# Substitutions in a nanobody against nucleoside diphosphate kinase regulator

The target is the nucleoside diphosphate kinase regulator from Alphaproteobacteria.

Target sequence: MSPENNPIPSKDEPPVFFDADHAARLQDLAFAVSERIPEISDRILREIERATVVPAGSLPAHVVSIGSSVTYRDNALDRVQSVTLVMPADADIGAKRVSVLTPIGAALIGLSEGAEISWATRGGEVRWLTVLEVTPAA

Starting nanobody, numbered sequentially along the chain: QVKLEESGGGLVQAGGSLRLSCAASGSISSFNVVGWFRQAPGKEREFVADIISRNDRTYYADSVKGRFTIYRDNYKNTVYLQMNSLKPEDTAVYYCNAYSAEKQESYWGQGTQVTVSS

The two are predicted to dock like this:
Amino acid sequence: MSPENNPIPSKDEPPVFFDADHAARLQDLAFAVSERIPEISDRILREIERATVVPAGSLPAHVVSIGSSVTYRDNALDRVQSVTLVMPADADIGAKRVSVLTPIGAALIGLSEGAEISWATRGGEVRWLTVLEVTPAA
Amino acid sequence: QVKLEESGGGLVQAGGSLRLSCAASGSISSFNVVGWFRQAPGKEREFVADIISRNDRTYYADSVKGRFTIYRDNYKNTVYLQMNSLKPEDTAVYYCNAYSAEKQESYWGQGTQVTVSS
């Protein structure tokens, strides 16, 4: 019997998916910032290592990627939030554009709709989120 | 007080070339990522290319791959964007951006106009 033919994602470690080009770019970015923001860098690198990497341009629309609009629930606050996930240059808190190099951005990248995952706030508190809806970049 | 200064824009015929320069008031290599973005009238600003300071790896938007080259010259403290085989669709204001993980901030230049006539 194949033990993992169609595994159900765990709460602590849901499956993640990356486009091959984005995986390479994010890996280089994570290494580039590792001395200053090691916790974010380490998280991104771990997610890439365990990810299913698909050919460039083949990432399903329901998977969070750079440019995606993501609606998620912060389970601790019982609040729904909507953000657009972006590279650092495009970050704009007032427009809800959140950098991949933030705790929430690193937690969201690569997740599918319906996934749950933990993340640490900047103050070190562990929280959980649920991805409710993903809209790909326009 | 970080300052970025772009230069090298101008008017060029389709098929022509331009080289843009981005210089910083401090060391350009102190930024983790330096890149170029562009904004055409009525459109959102879009990514063009960047270079990772740690390993000089480069990344490009699909629309410019094979035509544009980003590179760094540490002696001149400058990041360049060589633009070849220019098309009218490349007409835009081009902005340099530099990201510092130390400051957790991006810095933008004022922009330089590139106009490609057919």

All structures here are predictions, and every binding outcome is computed from their interfaces rather than measured.

## Glycine in place of Asn32

Glycine in place of the nanobody's Asn32, in CDR1, is predicted to weaken binding greatly. Asn32 hydrogen-bonds to the backbone of the target's Ala32 and rests against its Val33, whereas the variant cannot be placed reliably on the target. Removing the side chain probably costs an anchor and loosens the loop. The starting design remains the template, the best design so far and the basis of the next variant.

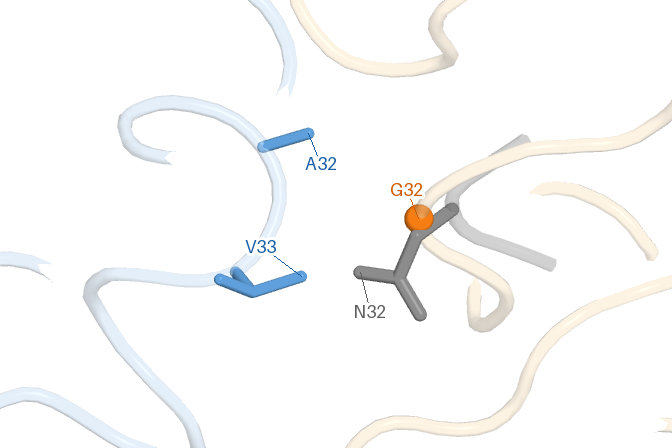
Glycine in place of Asn32 near the target's Ala32 and Val33, with the old side chain gray, the new residue orange and target residues blue. These views use one predicted model apiece and draw its polar contacts as dashes; the text follows the consensus of the predictions, so the two can differ.

## Aspartate in place of Asn32

Aspartate at the same position is predicted to be beneficial. It gives up the backbone hydrogen bond but stays against the target's Val33 and forms a salt bridge with its Arg36. Elsewhere, the nanobody's Ile52 gains contact with the target's Asp28, while its Asn55 and Tyr59 lose hydrogen bonds. The new charge pair plausibly outweighs these losses. This variant becomes the template.

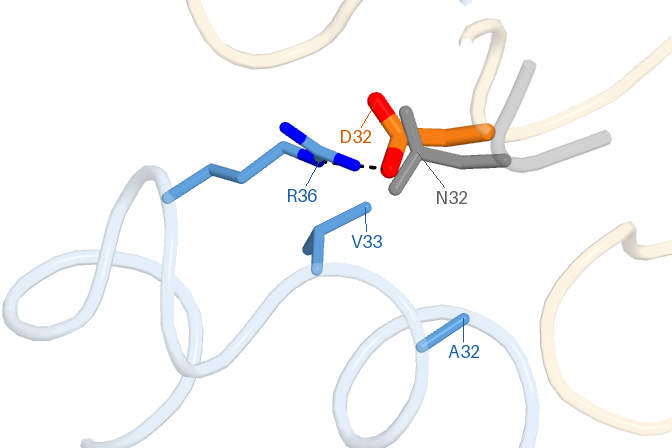
Aspartate in place of Asn32, with the target's Ala32, Val33 and Arg36.

## Leucine in place of Ile52

In CDR2, leucine in place of Ile52 is predicted to strengthen binding markedly. Isoleucine meets only the target's Asp28, while leucine also reaches Leu29 and Ala32 on that helix. Leucine branches farther from the backbone, which seems to fit this largely nonpolar patch better. Although the nanobody's Glu102 loses a salt bridge with the target's Arg36, Leu52 is carried forward.

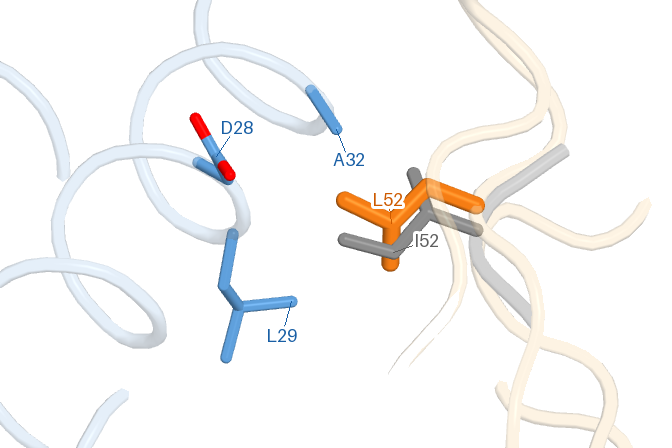
Leucine in place of Ile52, with the target's Asp28, Leu29 and Ala32.

## Phenylalanine in place of Asp50

Phenylalanine in place of Asp50, in CDR2, is predicted to be strongly deleterious. Asp50 forms a salt bridge with the target's Arg25, and the variant has no dependable binding mode. A bulky, uncharged ring would leave that arginine without its partner and may crowd it too. Asp50 stays.

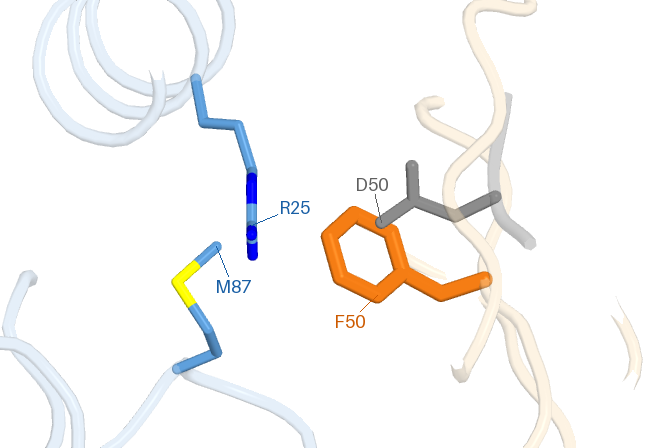
Phenylalanine in place of Asp50, with the target's Arg25 and Met87.

## Threonine in place of Ser100

Predicted binding weakens with threonine in place of Ser100, in CDR3. Neither residue makes lasting contact with the target, so the contacts do not explain the result. The template is unchanged.

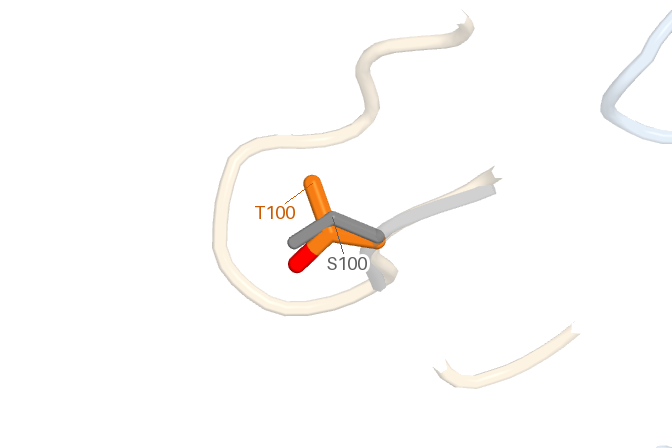
Threonine in place of Ser100, with no target residue close enough to be drawn.

## Tyrosine in place of Val33, glycine in place of Arg54, glutamate in place of Asn97 and proline in place of Glu102

Together, these substitutions across the CDRs are predicted to weaken binding severely, and no trustworthy complex emerges. In the template, Arg54 lies against the target's Phe31 and Ala32, hydrogen-bonds to the Phe31 backbone and to Ser34, and pairs with Glu35. Glycine has no side chain to do this. The nanobody's Asn97 contacts the target's Ala89, while its Val33 and Glu102 only graze the target's Leu29 and Arg36, respectively. No single substitution can be blamed, and none is kept.

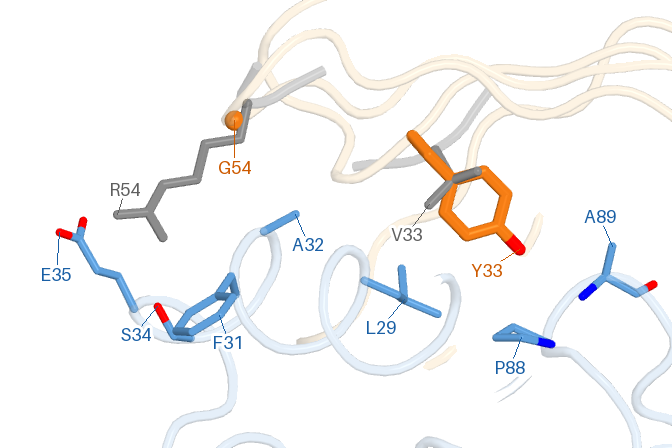
Glycine in place of Arg54 and tyrosine in place of Val33, with target residues including Leu29, Phe31, Ser34 and Glu35.

## Glycine in place of Ser30, asparagine in place of Asp32, lysine in place of Arg54 and proline in place of Arg57

This set of CDR1 and CDR2 substitutions is predicted to strengthen binding. Asn32 trades the salt bridge with the target's Arg36 for its original hydrogen bond to the Ala32 backbone, and Gly30 loses serine's faint contact with Arg36. Lys54 keeps only the contact with the target's Phe31. Pro57 rests against the target's Asp28, where arginine formed a salt bridge.

Elsewhere, the nanobody's Ser53 and Tyr59 gain hydrogen bonds to the target backbone at Ala32 and Ala24, respectively, and its Arg45 pairs with the target's Asp90. Its Gln104 loses a hydrogen bond to the target's Leu101 backbone. Better seating along the helix may compensate for the lost salt bridges, though the credit cannot be divided. The whole set enters the template.

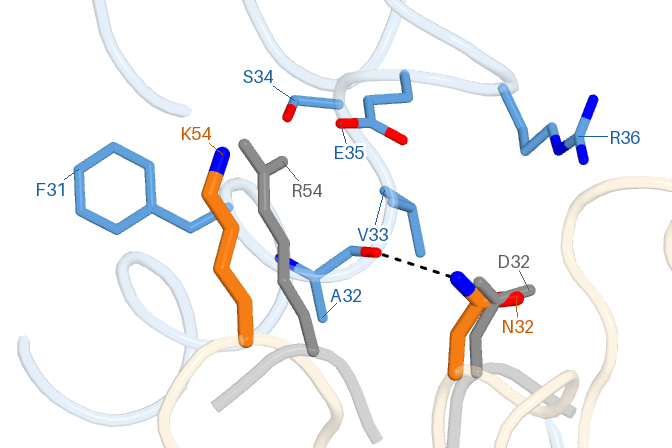
Lysine in place of Arg54 and asparagine in place of Asp32, with the target's Phe31 through Arg36.

## Tryptophan in place of Glu102

Tryptophan in place of Glu102, in CDR3, is predicted to be deleterious. Both side chains lie against the target's Arg36, so the large ring finds no new partner. An acid may simply be a better neighbor for that arginine, even without a steady salt bridge. Glu102 is retained.

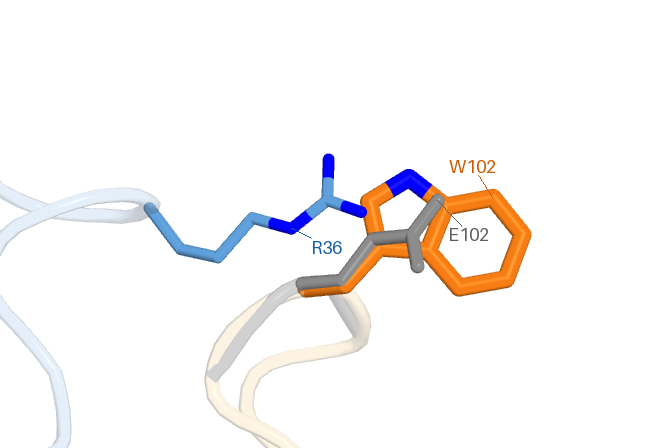
Tryptophan in place of Glu102, beside the target's Arg36.

## Tyrosine in place of Leu52, serine in place of Pro57, phenylalanine in place of Tyr99 and arginine in place of Glu102

A large loss of binding is predicted for this CDR2 and CDR3 combination, whose position on the target is uncertain. Tyrosine may be too large for Leu52's place against the target's Asp28, Leu29 and Ala32, and Arg102 would bring a like charge toward the target's Arg36. Serine removes the proline ring beside the target's Asp28, and phenylalanine removes the hydroxyl from a ring that contacts its Pro88 and Leu101. These effects cannot be separated, and the template stands.

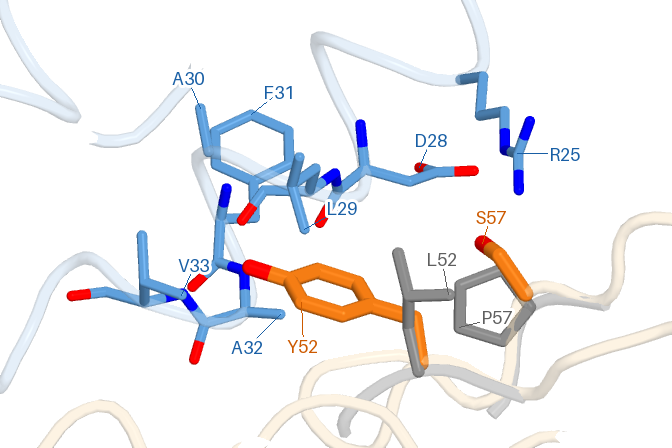
Tyrosine in place of Leu52 and serine in place of Pro57, laid onto the template's pose, with target residues including Asp28, Leu29 and Ala32.

## Aspartate in place of Asn32, isoleucine in place of Leu52, arginine in place of Pro57 and proline in place of Glu102

These substitutions are jointly predicted to be highly deleterious. Asp32 and Arg57 regain salt bridges with the target's Arg36 and Asp28, respectively. Pro102 still touches Arg36, and the nanobody's Gly30 gains a backbone hydrogen bond to it. However, the hydrogen bonds from Asn32 and Ser53 to the target's Ala32 disappear, and Ile52 falls short of that residue. The framework also loses Arg45's pairing with the target's Asp90 and Phe47's contact with its Arg25. The new charge pairs apparently cannot offset a poorer fit, and the variant is dropped.

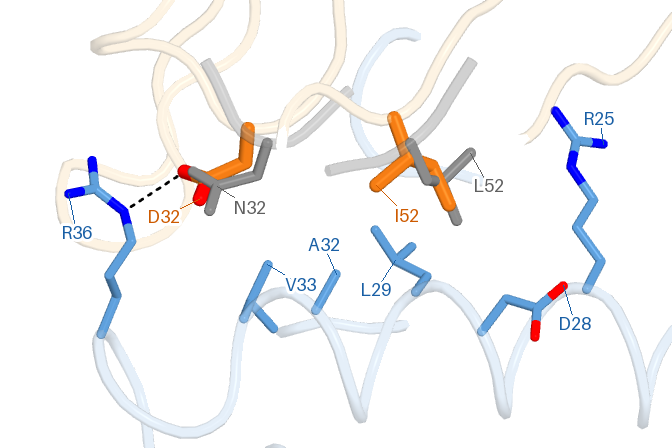
Isoleucine in place of Leu52 and aspartate in place of Asn32, with target residues including Asp28, Leu29, Ala32 and Arg36.

## Glutamate in place of Ala101

Glutamate in place of Ala101, in CDR3, is predicted to weaken binding sharply. Like alanine, it contacts the target's Val33, Arg36 and Ile37, but it forms no salt bridge there. The nanobody's Phe37 and Trp108 lose the target's Ala89, and its Ser53 loses the backbone hydrogen bond. New contacts appear, including a salt bridge from its Lys65 to the target's Asp21. A longer, charged side chain in this partly nonpolar spot probably shifts the whole nanobody. Ala101 stays.

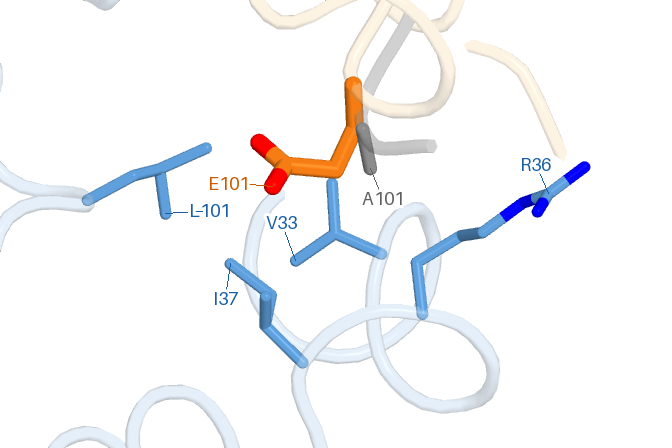
Glutamate in place of Ala101, with the target's Val33, Arg36, Ile37 and Leu101.

## Lysine in place of Pro57

Lysine in place of Pro57, in CDR2, is predicted to be strongly deleterious. It keeps the contact with the target's Asp28 and adds a salt bridge. Yet the nanobody's Leu52 loses the target's Leu29, and its Ser53 and Tyr59 lose their hydrogen bonds to the target backbone. Proline's rigidity may hold the loop in the shape those contacts require. Pro57 is kept.

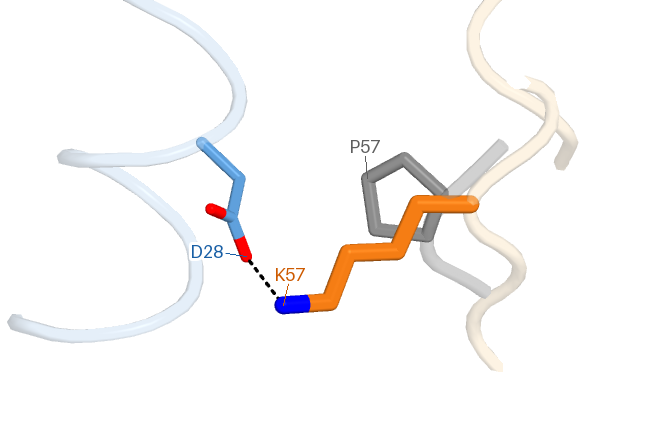
Lysine in place of Pro57, beside the target's Asp28.

## Arginine in place of Pro57

With arginine in place of Pro57, predicted binding is again far weaker. The salt bridge with the target's Asp28 forms, and the nanobody's Leu52, Ser53 and Tyr59 suffer the same losses as with lysine. The repeated pattern suggests that, in this template, loop shape matters more than charge pairing here. The template keeps its proline.

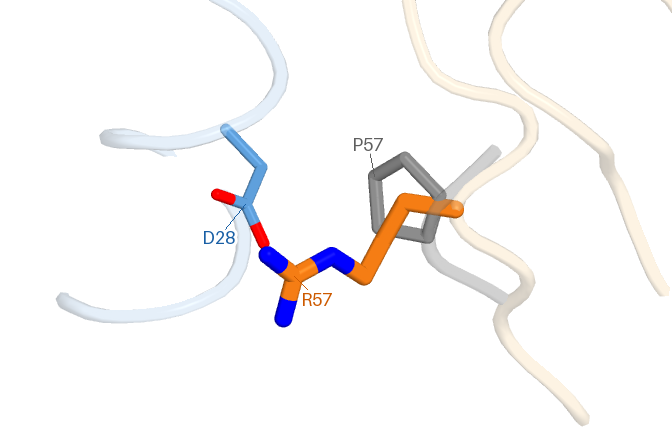
Arginine in place of Pro57, beside the target's Asp28.

## Tyrosine in place of Asn97

At the base of CDR3, tyrosine in place of Asn97 is predicted to weaken binding. Both residues contact the target's Ala89, but the variant loses the salt bridge between the nanobody's Arg45 and the target's Asp90. The larger ring may nudge the framework away from that part of the target. The substitution is not kept.

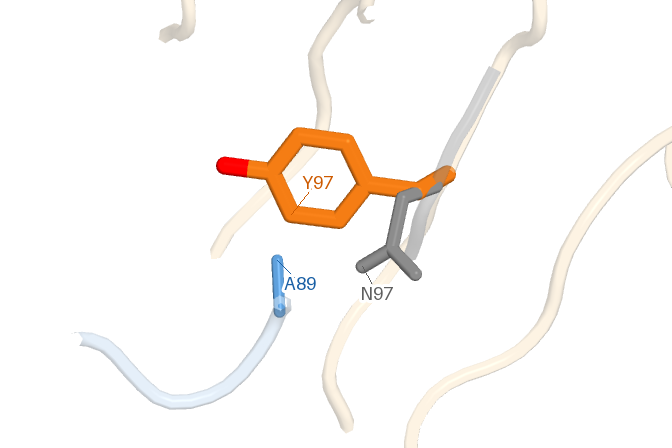
Tyrosine in place of Asn97, beside the target's Ala89.

## Aspartate in place of Asn97

Aspartate in place of Asn97 is predicted to be severely deleterious, and the variant has no reliable placement. Since the side chains are nearly the same size, charge is the likely cause. A carboxylate against the target's Ala89 would be costly to bury, and the neighboring Asp90 could repel it. Asn97 remains.

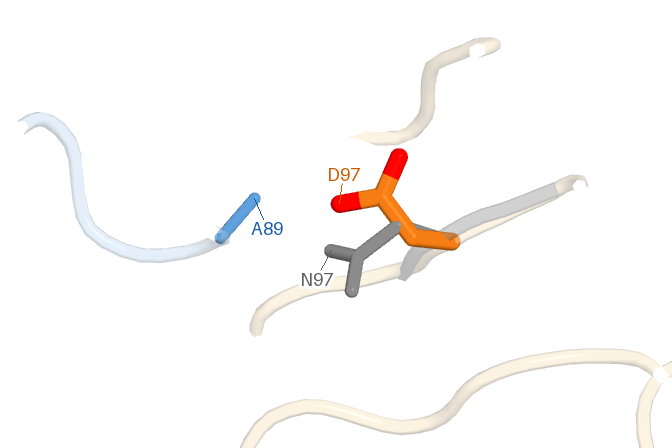
Aspartate in place of Asn97, laid onto the template's pose, beside the target's Ala89.

## Arginine in place of Asp50, aspartate in place of Leu52, isoleucine in place of Tyr59 and isoleucine in place of Tyr99

This CDR2 and CDR3 variant is predicted to bind far more weakly, with no credible model of the complex. Arg50 would face the target's Arg25 with a like charge, and Asp52 would put an acid beside its Asp28 and Leu29. Ile59 cannot make tyrosine's hydrogen bonds to the target's Ala24 and Asp28, and Ile99 removes the ring lying against its Pro88 and Leu101. Any of these could contribute, and none is carried forward.

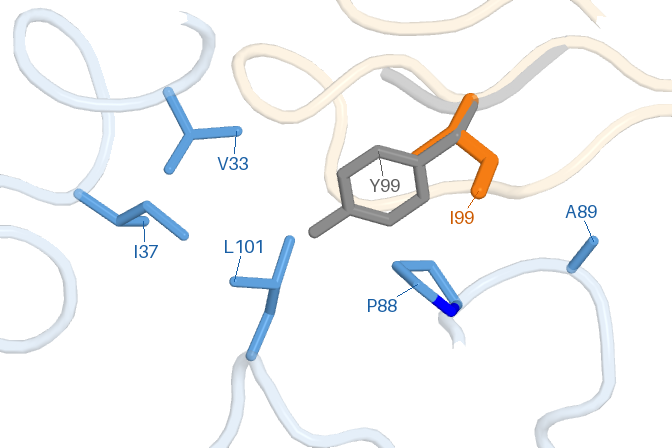
Isoleucine in place of Tyr99, laid onto the template's pose, with target residues including Pro88, Ala89 and Leu101.

## Leucine in place of Phe31, arginine in place of Leu52, arginine in place of Pro57 and valine in place of Ala101

Combined, these substitutions are predicted to weaken binding greatly, leaving the nanobody's placement unresolved. Its Phe31, in CDR1, has no steady contact to lose. Arg52 brings a long, charged side chain to the target's Leu29 and Ala32, and Val101 adds bulk beside its Val33, Arg36 and Ile37. Arg57 is already predicted to be deleterious alone, so little can be concluded about the others. The template is unchanged.

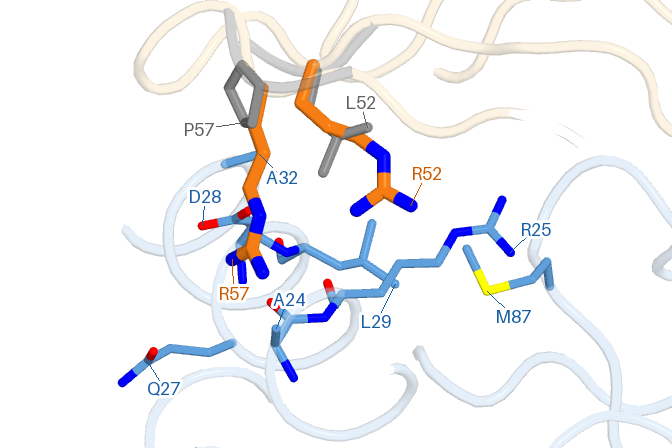
Arginine in place of both Leu52 and Pro57, laid onto the template's pose, with target residues including Asp28, Leu29 and Ala32.

## Threonine in place of Asn32, valine in place of Lys54, serine in place of Tyr59 and glycine in place of Ser106

The prediction for this set, which spans the CDRs, is strongly deleterious. Thr32 touches the target's Ala32 without the hydrogen bond or the Val33 contact, and Val54 meets the target's Ala32 instead of Phe31. Ser59 still touches the target's Arg25 but loses tyrosine's hold on Ala24 and Asp28. Position 106 of the nanobody is marginal with either residue.

The nanobody's Tyr99 gains the target's Ala89 as its Phe37 and Trp108 lose it. Its Ser53 loses the backbone hydrogen bond, and its Arg45 approaches the target's like-charged Arg97. The damage appears widespread and cannot be assigned to one substitution. The variant is set aside.

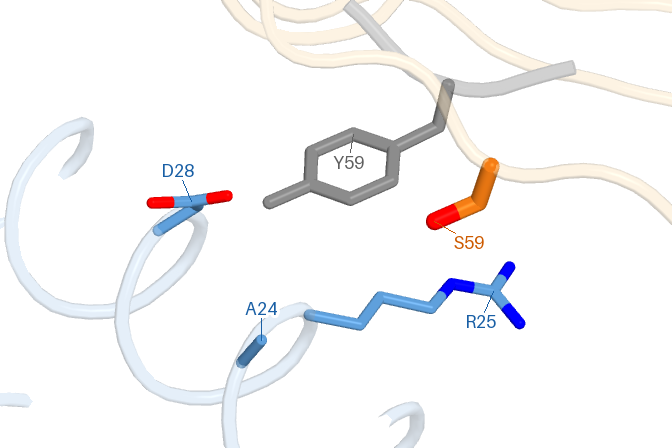
Serine in place of Tyr59, with the target's Ala24, Arg25 and Asp28.

## The resulting design

The best design overall has glycine in place of Ser30, leucine in place of Ile52, lysine in place of Arg54 and proline in place of Arg57. It is predicted to bind much more strongly than the starting nanobody, and its interface is modelled with confidence.

Final sequence: QVKLEESGGGLVQAGGSLRLSCAASGSISGFNVVGWFRQAPGKEREFVADILSKNDPTYYADSVKGRFTIYRDNYKNTVYLQMNSLKPEDTAVYYCNAYSAEKQESYWGQGTQVTVSS

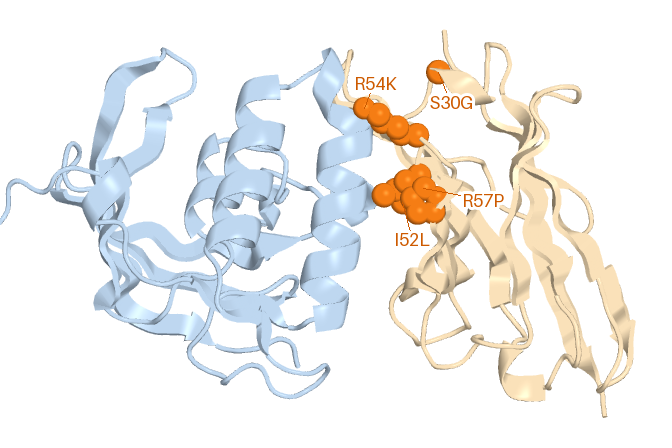
The whole final complex, with the target pale blue, the nanobody pale orange and the side chains that differ from the start as orange spheres.

## What the predictions favor against this target

The predictions favor a close fit along the target's helical stretch from Ala24 to Arg36. On the nanobody, this means an acid at position 50 for the target's Arg25, leucine at 52 against its Leu29 and Ala32, and a rigid proline at 57. The nanobody's Asn32, Ser53 and Tyr59 hydrogen-bond to the helix backbone, and its Lys54 lies against the target's Phe31. Aspartate at nanobody position 32 helps in an earlier template, but the best design has asparagine.

CDR3 is best served by a small, nonpolar residue at 101 beside the target's Val33 and Ile37, glutamate at 102 near its Arg36, and serine rather than threonine at 100. Around the target's Pro88, Ala89 and Leu101, the favored design uses a compact, neutral Asn97 and the rings of Phe37, Tyr99 and Trp108, with Arg45 pairing with the target's Asp90. These aromatic residues and Arg45 are never tested by a single substitution.

The predictions disfavor glycine at nanobody position 32, aromatic rings at 50, 97 or 102, and acids at 97 or 101. They also disfavor a basic residue in place of Pro57, where the added salt bridge comes at the expense of nonpolar contact and hydrogen bonds along the target's helix.